Designing an Fv against an oily helical patch ringed by charge on a DUF982 domain

The chemical problem here is a mixed surface. Helices on the target offer a patch of oily side chains that wants to be covered by other oily groups, but arginines and a lysine stand around it, with acidic residues close by. A binder has to bury greasy surface in the middle without leaving a charge stranded there, and still give the positive rim something polar or negative to meet. The target is a DUF982 domain-containing protein from Phyllobacteriaceae, and the binder is an antibody Fv. All structures and all gains, losses and ties described here were computed; nothing was measured.

Target sequence: MNRGYFSPPVTVALLIDRVGVYRNVLSAEEAARLLVGYWPKKGRAKRFAAMRACLEVGEGRADAKVARAAFIAAVHEAEIYVKD

Starting Fv, heavy chain (HC) then light chain (LC): VH: QVQLVQSGGEVKKPGASVKVSCKASGYTSGLNVISWVRQAPGQGLEWMGWILAGSGITNYEQKFQGRVTMTTDTSTGTAYMELRSLTSDDTAVYYCARYIFIFSDTKGSRLLEVWGQGTTVTVSS VL: DIQLTQSPDSLAVSLGERATINCKSSQSLLDSDDLANYLAWYQQKPGQPPKLLIYWADTRASGVPDRFSGSGSGTDFTLTISSLQAEDVAVYYCQQDLEDPLTFGGGTKVDIK

This is the structural model for those sequences.
């Protein structure tokens, strides 16, 4: 399994169990978990495109920077705060 | 090819708990989401929730919140669903099902394509 | 939550004839961004788990015979079995995957007339 490390990581504010939490997303593998598990209802198209990219990284068919860009696009679609 | 094999049927008394296992084989992806769906005798399908294997991330249907716990054991490839405080209304066949994720150029979906054989839980009294 | 209502509850169809099953959603299943309908159909035979037939309202899953087709958009969907075979006797369920909680229709039992 390819973890697909992000360079640099992406820090996002998510609601986990109704609590606002910053997550420092280090990889495509971690991004995929968040896209499945903690994504808000707002936004579907970029969410699934990012899931696809992350899965392809894990299968060795895509570069982690492609998944990182797709993840950022999904974050913007969902109006998730990105910390500098 | 993924196959899901569930634990055997169980008979329980009201107030007890049941823990159903669901063992996966042939799976190598890092995105492994197991859904639990039950079906009371002569009734339709009722979604209970899902768990993302390895992470412990769950999403339970509100009806079961507080009574259900879903877990995984990644070393054995096994998912578990525990339902507590059983009543006769919990008599059902319990299925595990694994999501697959499918994509086209413009859209994606998660699909319950691989199902376990079902586990009959009977709550008698 | 999205509720799905199937009709009829049961139907009997002669071998080789057309069976038509309807599913109505309480909310549109059409996503405005990707223009897909997030509606699936399942077949369940006695003593067996459900089997996926159709997804995205009209796309056949791998290995599903051509006689099964799905149609509809928004809130109104139809599963059609163009020429009923003996092995098609089952209960059919629609299911939405637009959002959690994942929900199913109440089922339509199809029998041979």
């Amino acid at each position: 399994m390819n973890r697909g490390y992000f360079s640099p990581p992406v820090t996002v504010a998510l609601l986990i169990d109704r609590v606002g939490v910053y997550r420092n997303v280090l990889s495509a593998e971690e991004a995929a978990r968040l896209l499945v598990g903690y994504w808000p209802k707002k936004g579907r198209a970029k969410r699934f495109a990012a899931m696809r990219a992350c899965l392809e990284v894990g299968e060795g068919r895509a570069d982690a920077k492609v998944a990182r860009a797709a993840f950022i696009a999904a974050v913007h679609e969902a109006e998730i705060y990105v910390k500098d | 090819q993924v196959q899901l094999v569930q634990s055997g049927g169980e008979v329980k008394k009201p107030g007890a708990s049941v823990k159903v296992s669901c063992k996966a084989s042939g799976y190598t992806s890092g995105l492994n989401v197991i859904s639990w769906v039950r079906q009371a005798p002569g009734q339709g399908l009722e979604w209970m929730g899902w768990i993302l294997a390895g992470s412990g991330i769950t999403n339970y249907e509100q009806k079961f919140q507080g009574r259900v716990t879903m877990t995984t054991d990644t070393s054995t490839g096994t998912a578990y669903m525990e339902l507590r405080s059983l009543t006769s209304d919990d008599t059902a066949v319990y299925y595990c099902a694994r999501y697959i994720f499918i994509f086209s150029d413009t859209k994606g979906s998660r699909l319950l394509e691989v199902w376990g054989q079902g586990t009959t839980v009977t709550v008698s009294s | 939550d999205i509720q799905l209502t199937q009709s009829p509850d049961s139907l009997a169809v002669s071998l080789g004839e057309r069976a038509t099953i309807n599913c109505k959603s309480s909310q549109s299943l059409l996503d405005s961004d990707d223009l897909a309908n997030y509606l699936a159909w399942y077949q369940q035979k006695p003593g067996q788990p459900p089997k996926l037939l159709i997804y995205w309202a009209d796309t056949r899953a791998s290995g599903v015979p051509d006689r099964f087709s799905g149609s509809g958009s928004g809130t109104d969907f139809t599963l059609t079995i163009s020429s009923l075979q003996a092995e098609d006797v089952a209960v059919y369920y629609c299911q939405q995957d637009l959002e959690d909680p994942l929900t199913f229709g109440g089922g339509t039992k199809v029998d041979i007339k």

Numbering runs sequentially along each chain. On the target, Ala32, Val36, Phe48, Met51 and Leu55 form the oily patch, while Arg33, Lys41, Arg44 and Arg52 supply positive charge. In the starting model, HC Leu31, Trp50, Phe101 and Phe103 covered the patch, and the light chain sat near target Arg44, Lys41 and Glu77. Each design below changed the working design, meaning the best one so far.

The first design combined HC R110M with LC Y38N. HC Arg110, in CDR-H3, only grazed target Phe48, while LC Tyr38, in CDR-L1, packed against target Arg44 and hydrogen-bonded to it. The pair came out ahead in the prediction and became the working design. HC Met110 now packed on target Met51, and LC Asn38 kept the hydrogen bond to Arg44 without the packing. An uncharged, oily side chain probably suits the neighborhood of Met51 better than arginine, but the two mutations were made together and the gain can't be assigned to either.

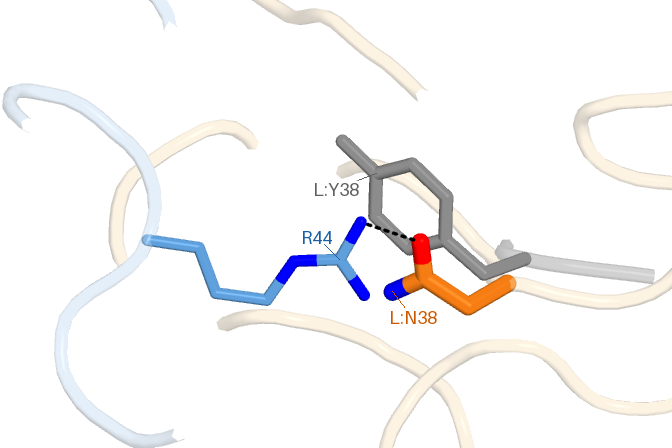
LC Y38N beside target Arg44, with the old side chain in gray, the new one in orange and the target residue in blue. Dashes in these pictures mark polar contacts in a single prediction; the description keeps to bonds found in a majority of the models.

LC D100E lengthened an acidic side chain in CDR-L3. Asp100 had no lasting contact with the target. Predicted binding was essentially unchanged, so the mutation was not carried forward. Glu100 found no steady partner either, which fits a swap that keeps the charge and adds only a little length.

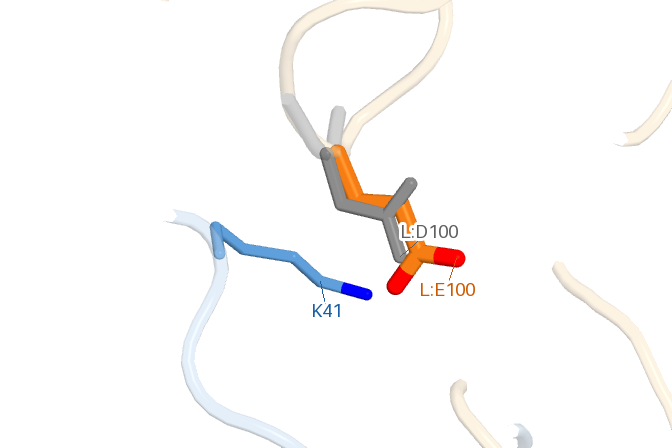
LC D100E, shown with target Lys41.

HC G30Y put a large aromatic residue into CDR-H1, where Gly30 had made only slight contact with target Leu55. Predicted binding was stronger, and Tyr30 was carried forward. The new side chain packed across target Met1, Asn2, Arg3, Ala28, Glu29, Ala32, Cys54, Leu55 and Gly58, and hydrogen-bonded to the backbone of Asn2, Arg3 and Gly58. The likely reason is size together with polarity: tyrosine can cover a broad surface and still satisfy polar backbone groups, neither of which a glycine side chain can do.

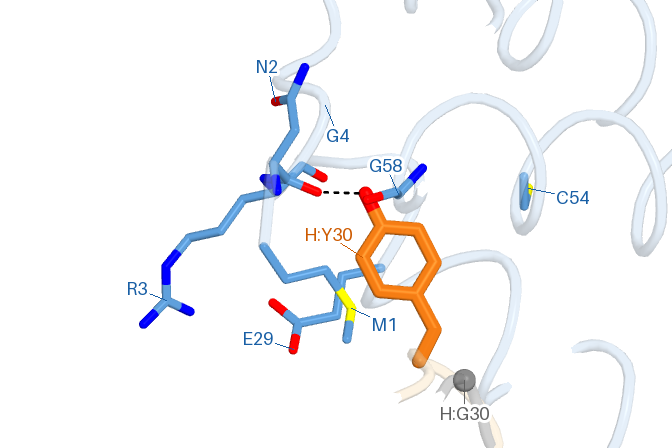
HC G30Y, with target Met1, Asn2, Arg3, Gly4, Glu29, Cys54 and Gly58.

LC D33S replaced an acidic residue in CDR-L1 with a small neutral one. Asp33 hydrogen-bonded to the backbone of target Gly43 and Arg44. In the prediction this design tied with the working design, which stayed as it was. Ser33 packed on Gly43 and hydrogen-bonded to the backbone of Arg44 and Ala45. Both side chains are polar and can hydrogen-bond, which may be why the exchange was neutral.

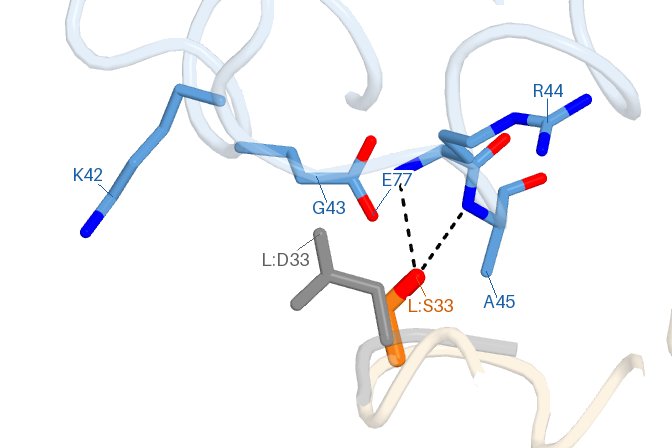
LC D33S, with target Lys42, Gly43, Arg44, Ala45 and Glu77.

HC L52G removed a side chain from CDR-H2, where Leu52 packed on target Arg33. This design came out behind in the prediction and was dropped. Gly52 had no steady contact. HC Ser55 picked up some packing on Arg33, and LC Asp33 on Ala45, but HC Phe101 lost its contact with Leu55. The simplest inference is that the lost bulk was not made good by these small gains.

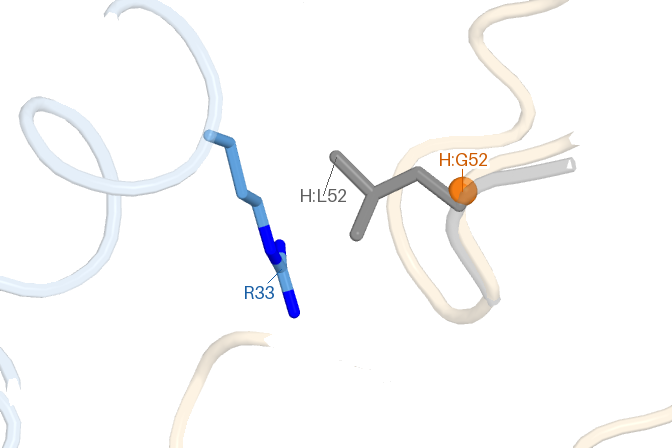
HC L52G, with target Arg33.

HC T106I exchanged a polar residue in CDR-H3 for an oily one of similar size. Thr106 just reached target Ala45. Predicted binding held level, and the working design was kept. Ile106 made the same marginal contact, so there was little for the new side chain to improve. The backbone hydrogen bond from HC Ser104 to target Arg52 disappeared from the model, apparently at no net cost.

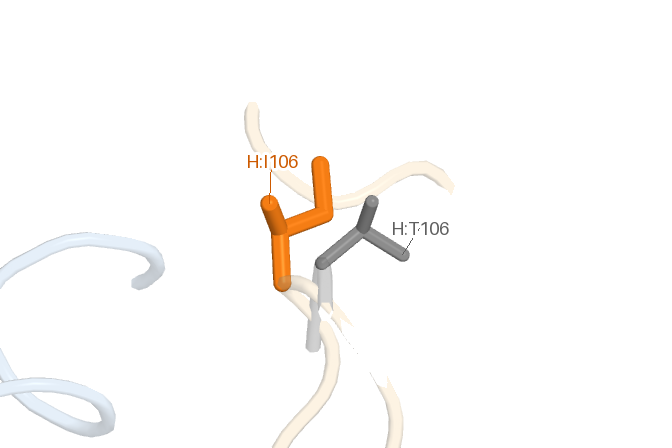
HC T106I; no target residue is close enough to be drawn.

The next design paired HC F101S with LC D97V. HC Phe101, in CDR-H3, packed on target Val36, Met51 and Leu55, while LC Asp97, in CDR-L3, lightly touched Arg44. Predicted binding was far weaker, and neither mutation was kept. The model gave no reliable placement for either new residue, so there are no new contacts to interpret. Serine is small and polar where phenylalanine had covered oily surface, which plausibly hurt, but the loss of the acidic group near Arg44 may also have contributed.

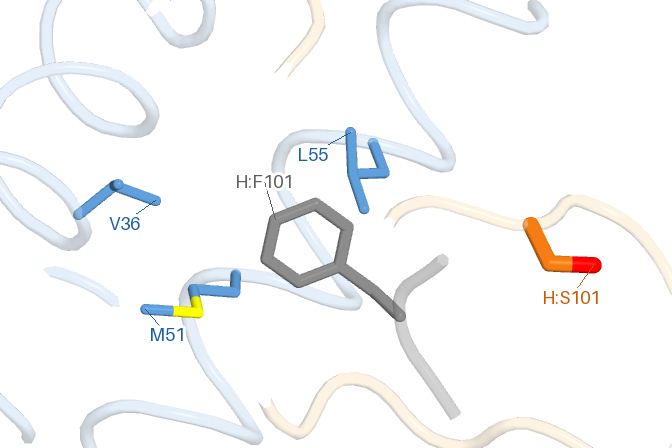
HC F101S laid onto the earlier design's pose, with target Val36, Met51 and Leu55.

HC F101I tested the same CDR-H3 position alone, again starting from Phe101 packed on target Val36, Met51 and Leu55. It came out behind in the prediction, though not by the wide margin of the previous pair, and Phe101 stayed. Ile101 packed on Phe48 instead of the three earlier partners. HC Ser104 lost its backbone hydrogen bond to Arg52, while LC Glu99 gained packing on Lys41. Isoleucine is oily too, so oiliness alone seems insufficient here; the larger aromatic ring probably covers the patch better.

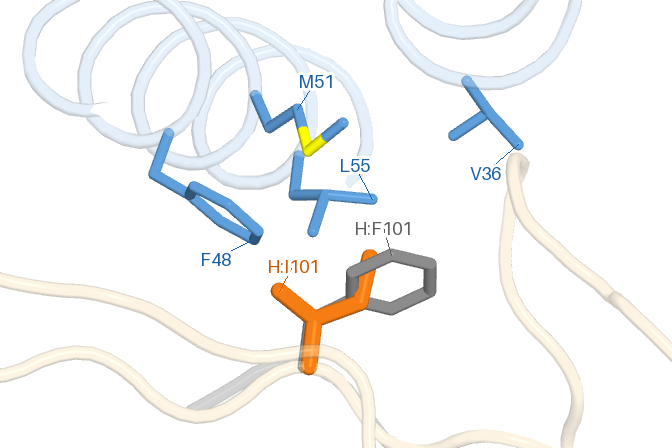
HC F101I, with target Val36, Phe48, Met51 and Leu55.

LC L98I swapped one oily residue for another of the same size in CDR-L3, at a position lightly touching target Arg44. There was no real change in predicted binding, and Leu98 remained. Ile98 lightly touched Lys41 and Arg44, and HC Tyr27 gained a hydrogen bond to target Glu59. Similar size and oiliness would account for the tie.

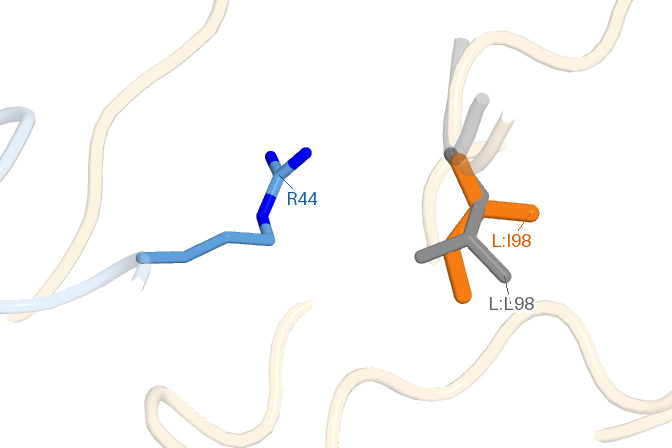
LC L98I, with target Arg44.

HC L112P changed a residue late in CDR-H3. Leu112 had no steady contact with the target. The proline version was predicted to bind more strongly and became the working design. Pro112 did not touch the target in any lasting way either, so the contacts do not explain the gain. Proline restricts the backbone, and a better-held loop is one possibility, but that remains a guess.

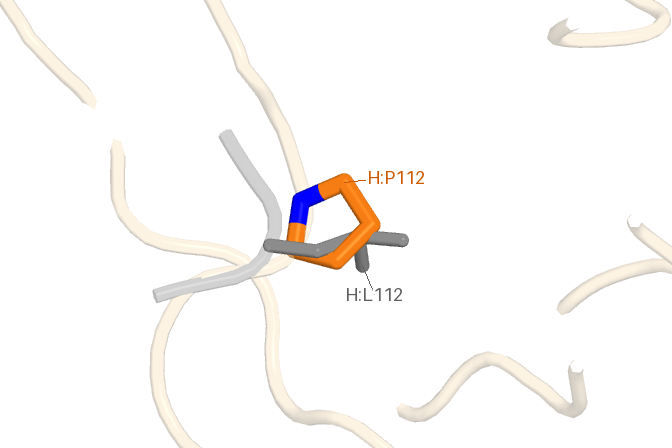
HC L112P; no target residue is close enough to be drawn.

HC D105E extended another acidic side chain in CDR-H3. Asp105 made a slight contact with target Arg52. The prediction put this design on a par with the working design, and Asp105 was retained. Glu105 touched Arg52 just as lightly. With the charge preserved and the contact unchanged, a neutral result is unsurprising.

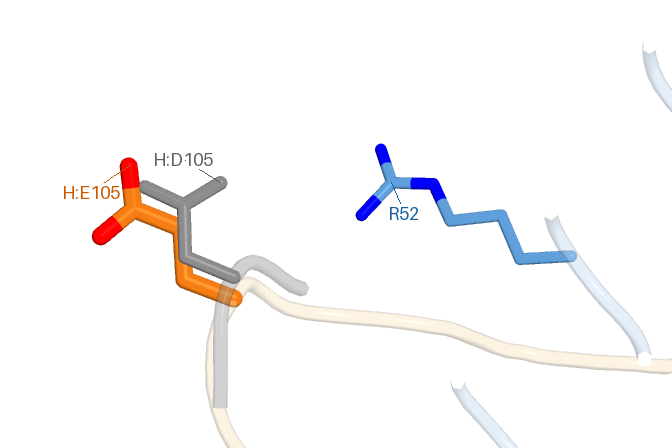
HC D105E, with target Arg52.

HC G108N gave a side chain to a CDR-H3 glycine that lay lightly against target Arg44 and Phe48. Predicted binding was weaker, so Gly108 stayed. Asn108 actually gained contacts, packing on Phe48 and making a backbone hydrogen bond to Arg44. Elsewhere, HC Ser104 lost its backbone hydrogen bond to Arg52 and LC Asp34 its packing on Ala45. The added bulk, with a polar group against oily Phe48, may have disturbed neighboring contacts; a longer local contact list did not mean a better design.

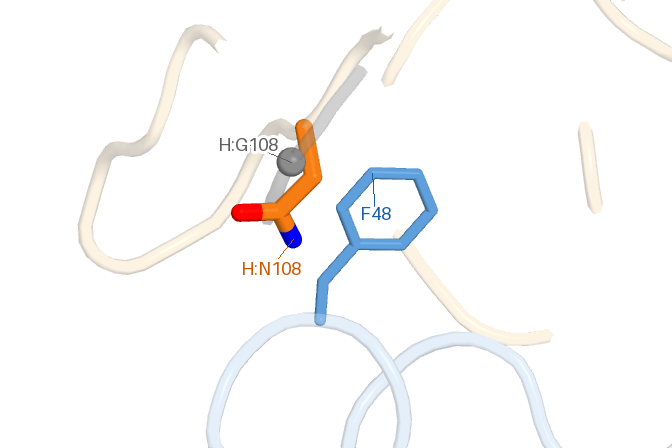
HC G108N, with target Phe48.

HC L52I returned to the CDR-H2 position where Leu52 packed on target Arg33. Predicted binding was about equal, and leucine was kept. Ile52 packed on Arg33 and Val36, HC Leu31 and Tyr30 gained contacts with Arg33, and LC Asp33 lost its hydrogen bond to the backbone of Arg44. Set beside the weaker glycine version, this suggests that the position needs oily bulk but is not particular about its shape.

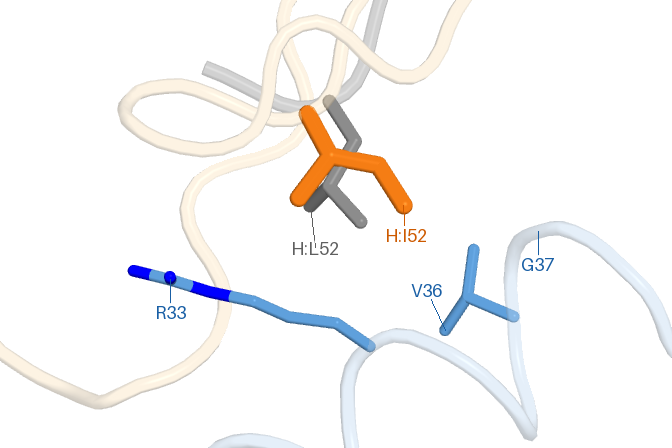
HC L52I, with target Arg33, Val36 and Gly37.

HC W50G/G108L removed a large ring from CDR-H2 and added an oily side chain in CDR-H3. Trp50 packed on target Val36, and Gly108 lay lightly against Arg44 and Phe48. The double mutant fell far behind in the prediction and was discarded. Gly50 touched nothing steadily, whereas Leu108 packed on Phe48 and Met51. On the light chain, Asp31 and Asp33 lost their contacts with Arg44. Loss of the tryptophan's oily surface is a reasonable suspect, but Leu108 may share the blame, since the other substitution tried at Gly108 was also unfavorable.

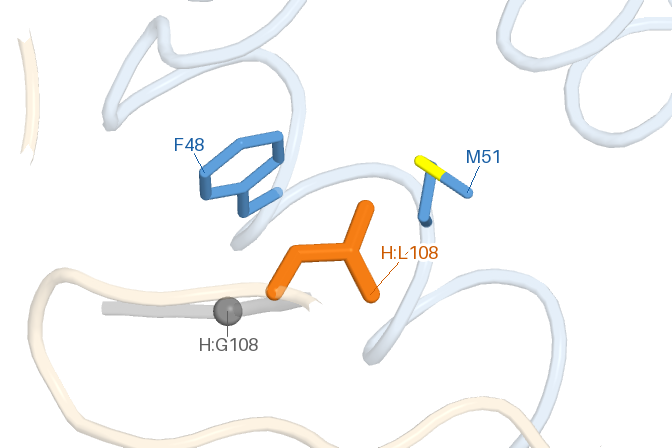
HC G108L, one of the two mutations in HC W50G/G108L, with target Phe48 and Met51.

HC F103W enlarged an aromatic residue in CDR-H3. Phe103 packed on target Phe48, Met51, Arg52 and Leu55. The tryptophan version was predicted to bind less well, and Phe103 was kept. Trp103 held Met51, Arg52 and Leu55 but lost Phe48; HC Phe101 also lost Leu55, and HC Ser104 its backbone hydrogen bond to Arg52. Tryptophan is probably too large for a spot that phenylalanine already fills.

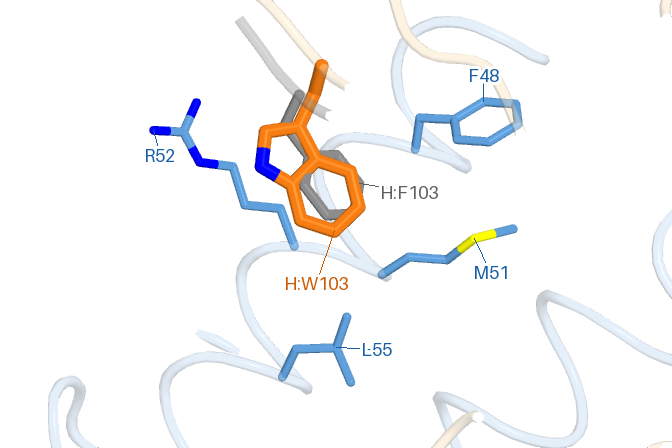
HC F103W, with target Phe48, Met51, Arg52 and Leu55.

LC N38G removed the side chain that hydrogen-bonded to target Arg44 from CDR-L1. It matched the working design in the prediction, and Asn38 stayed. Gly38 had no steady contact, and the salt bridge between LC Asp31 and Arg44 was also lost, while HC Ser55 gained packing on Arg33. The Asn38 hydrogen bond therefore seems to add little, perhaps because a polar contact with a charged surface residue must compete with water.

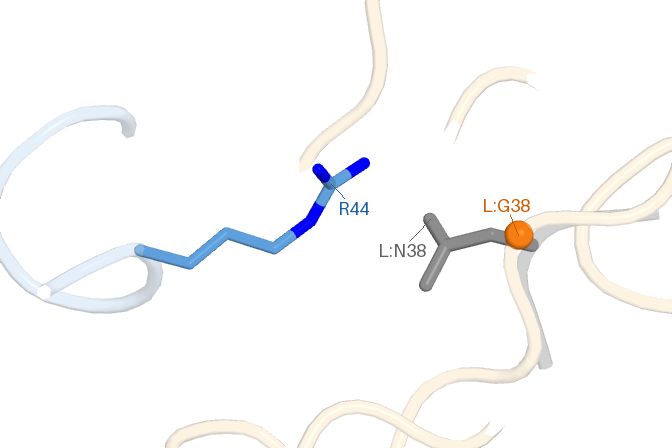
LC N38G, with target Arg44.

The best design overall carries HC G30Y, R110M and L112P with LC Y38N, and its predicted binding is far stronger than that of the starting Fv.

Final Fv, heavy chain then light chain: VH: QVQLVQSGGEVKKPGASVKVSCKASGYTSYLNVISWVRQAPGQGLEWMGWILAGSGITNYEQKFQGRVTMTTDTSTGTAYMELRSLTSDDTAVYYCARYIFIFSDTKGSMLPEVWGQGTTVTVSS VL: DIQLTQSPDSLAVSLGERATINCKSSQSLLDSDDLANNLAWYQQKPGQPPKLLIYWADTRASGVPDRFSGSGSGTDFTLTISSLQAEDVAVYYCQQDLEDPLTFGGGTKVDIK

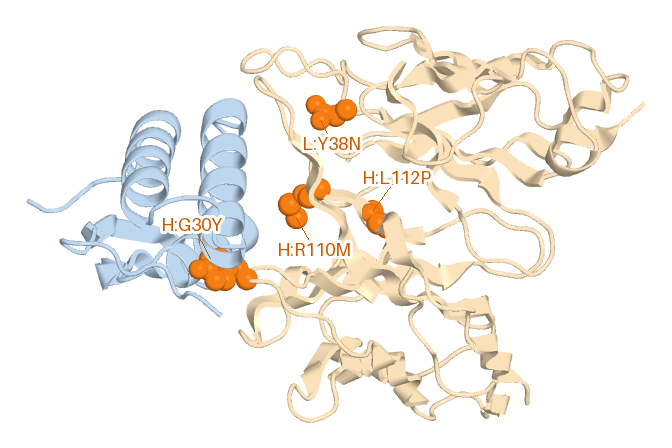
The whole final complex, with the target in pale blue, the binder in pale orange and the side chains that differ from the start as orange spheres.

What the predictions favor is a heavy chain that covers the oily patch with well-sized side chains. HC Phe101 and Phe103 sit at its center: isoleucine at 101 and tryptophan at 103 were each unfavorable, so phenylalanine is the best choice tried at both. HC position 52 wants oily bulk, either leucine or isoleucine, and not glycine. HC position 30 rewards a large aromatic that can also hydrogen-bond, as tyrosine does beside target Asn2, Arg3 and Gly58. HC Trp50 is best left alone, although its removal was tested only alongside another mutation. HC Gly108 is also best kept, since both designs that filled it fell behind, one of them with Trp50 lost as well. Methionine at HC 110 looks suitable near target Val36 and Met51, with the caution that it arrived together with LC Y38N. Proline at HC 112 helped without touching the target, a reminder that useful positions can lie outside the contact list.

The light chain looks more forgiving. It meets target Arg44 with polar and acidic groups, yet single changes at LC 33, 38, 98 and 100 made no clear difference, so none of those side chains appears decisive in its present form. LC Asp97 is less certain, because it was changed only together with HC Phe101. The main things to avoid are shrinking or reshaping the aromatic residues over the patch, crowding HC Gly108, and counting a new contact as a gain before checking what was lost around it.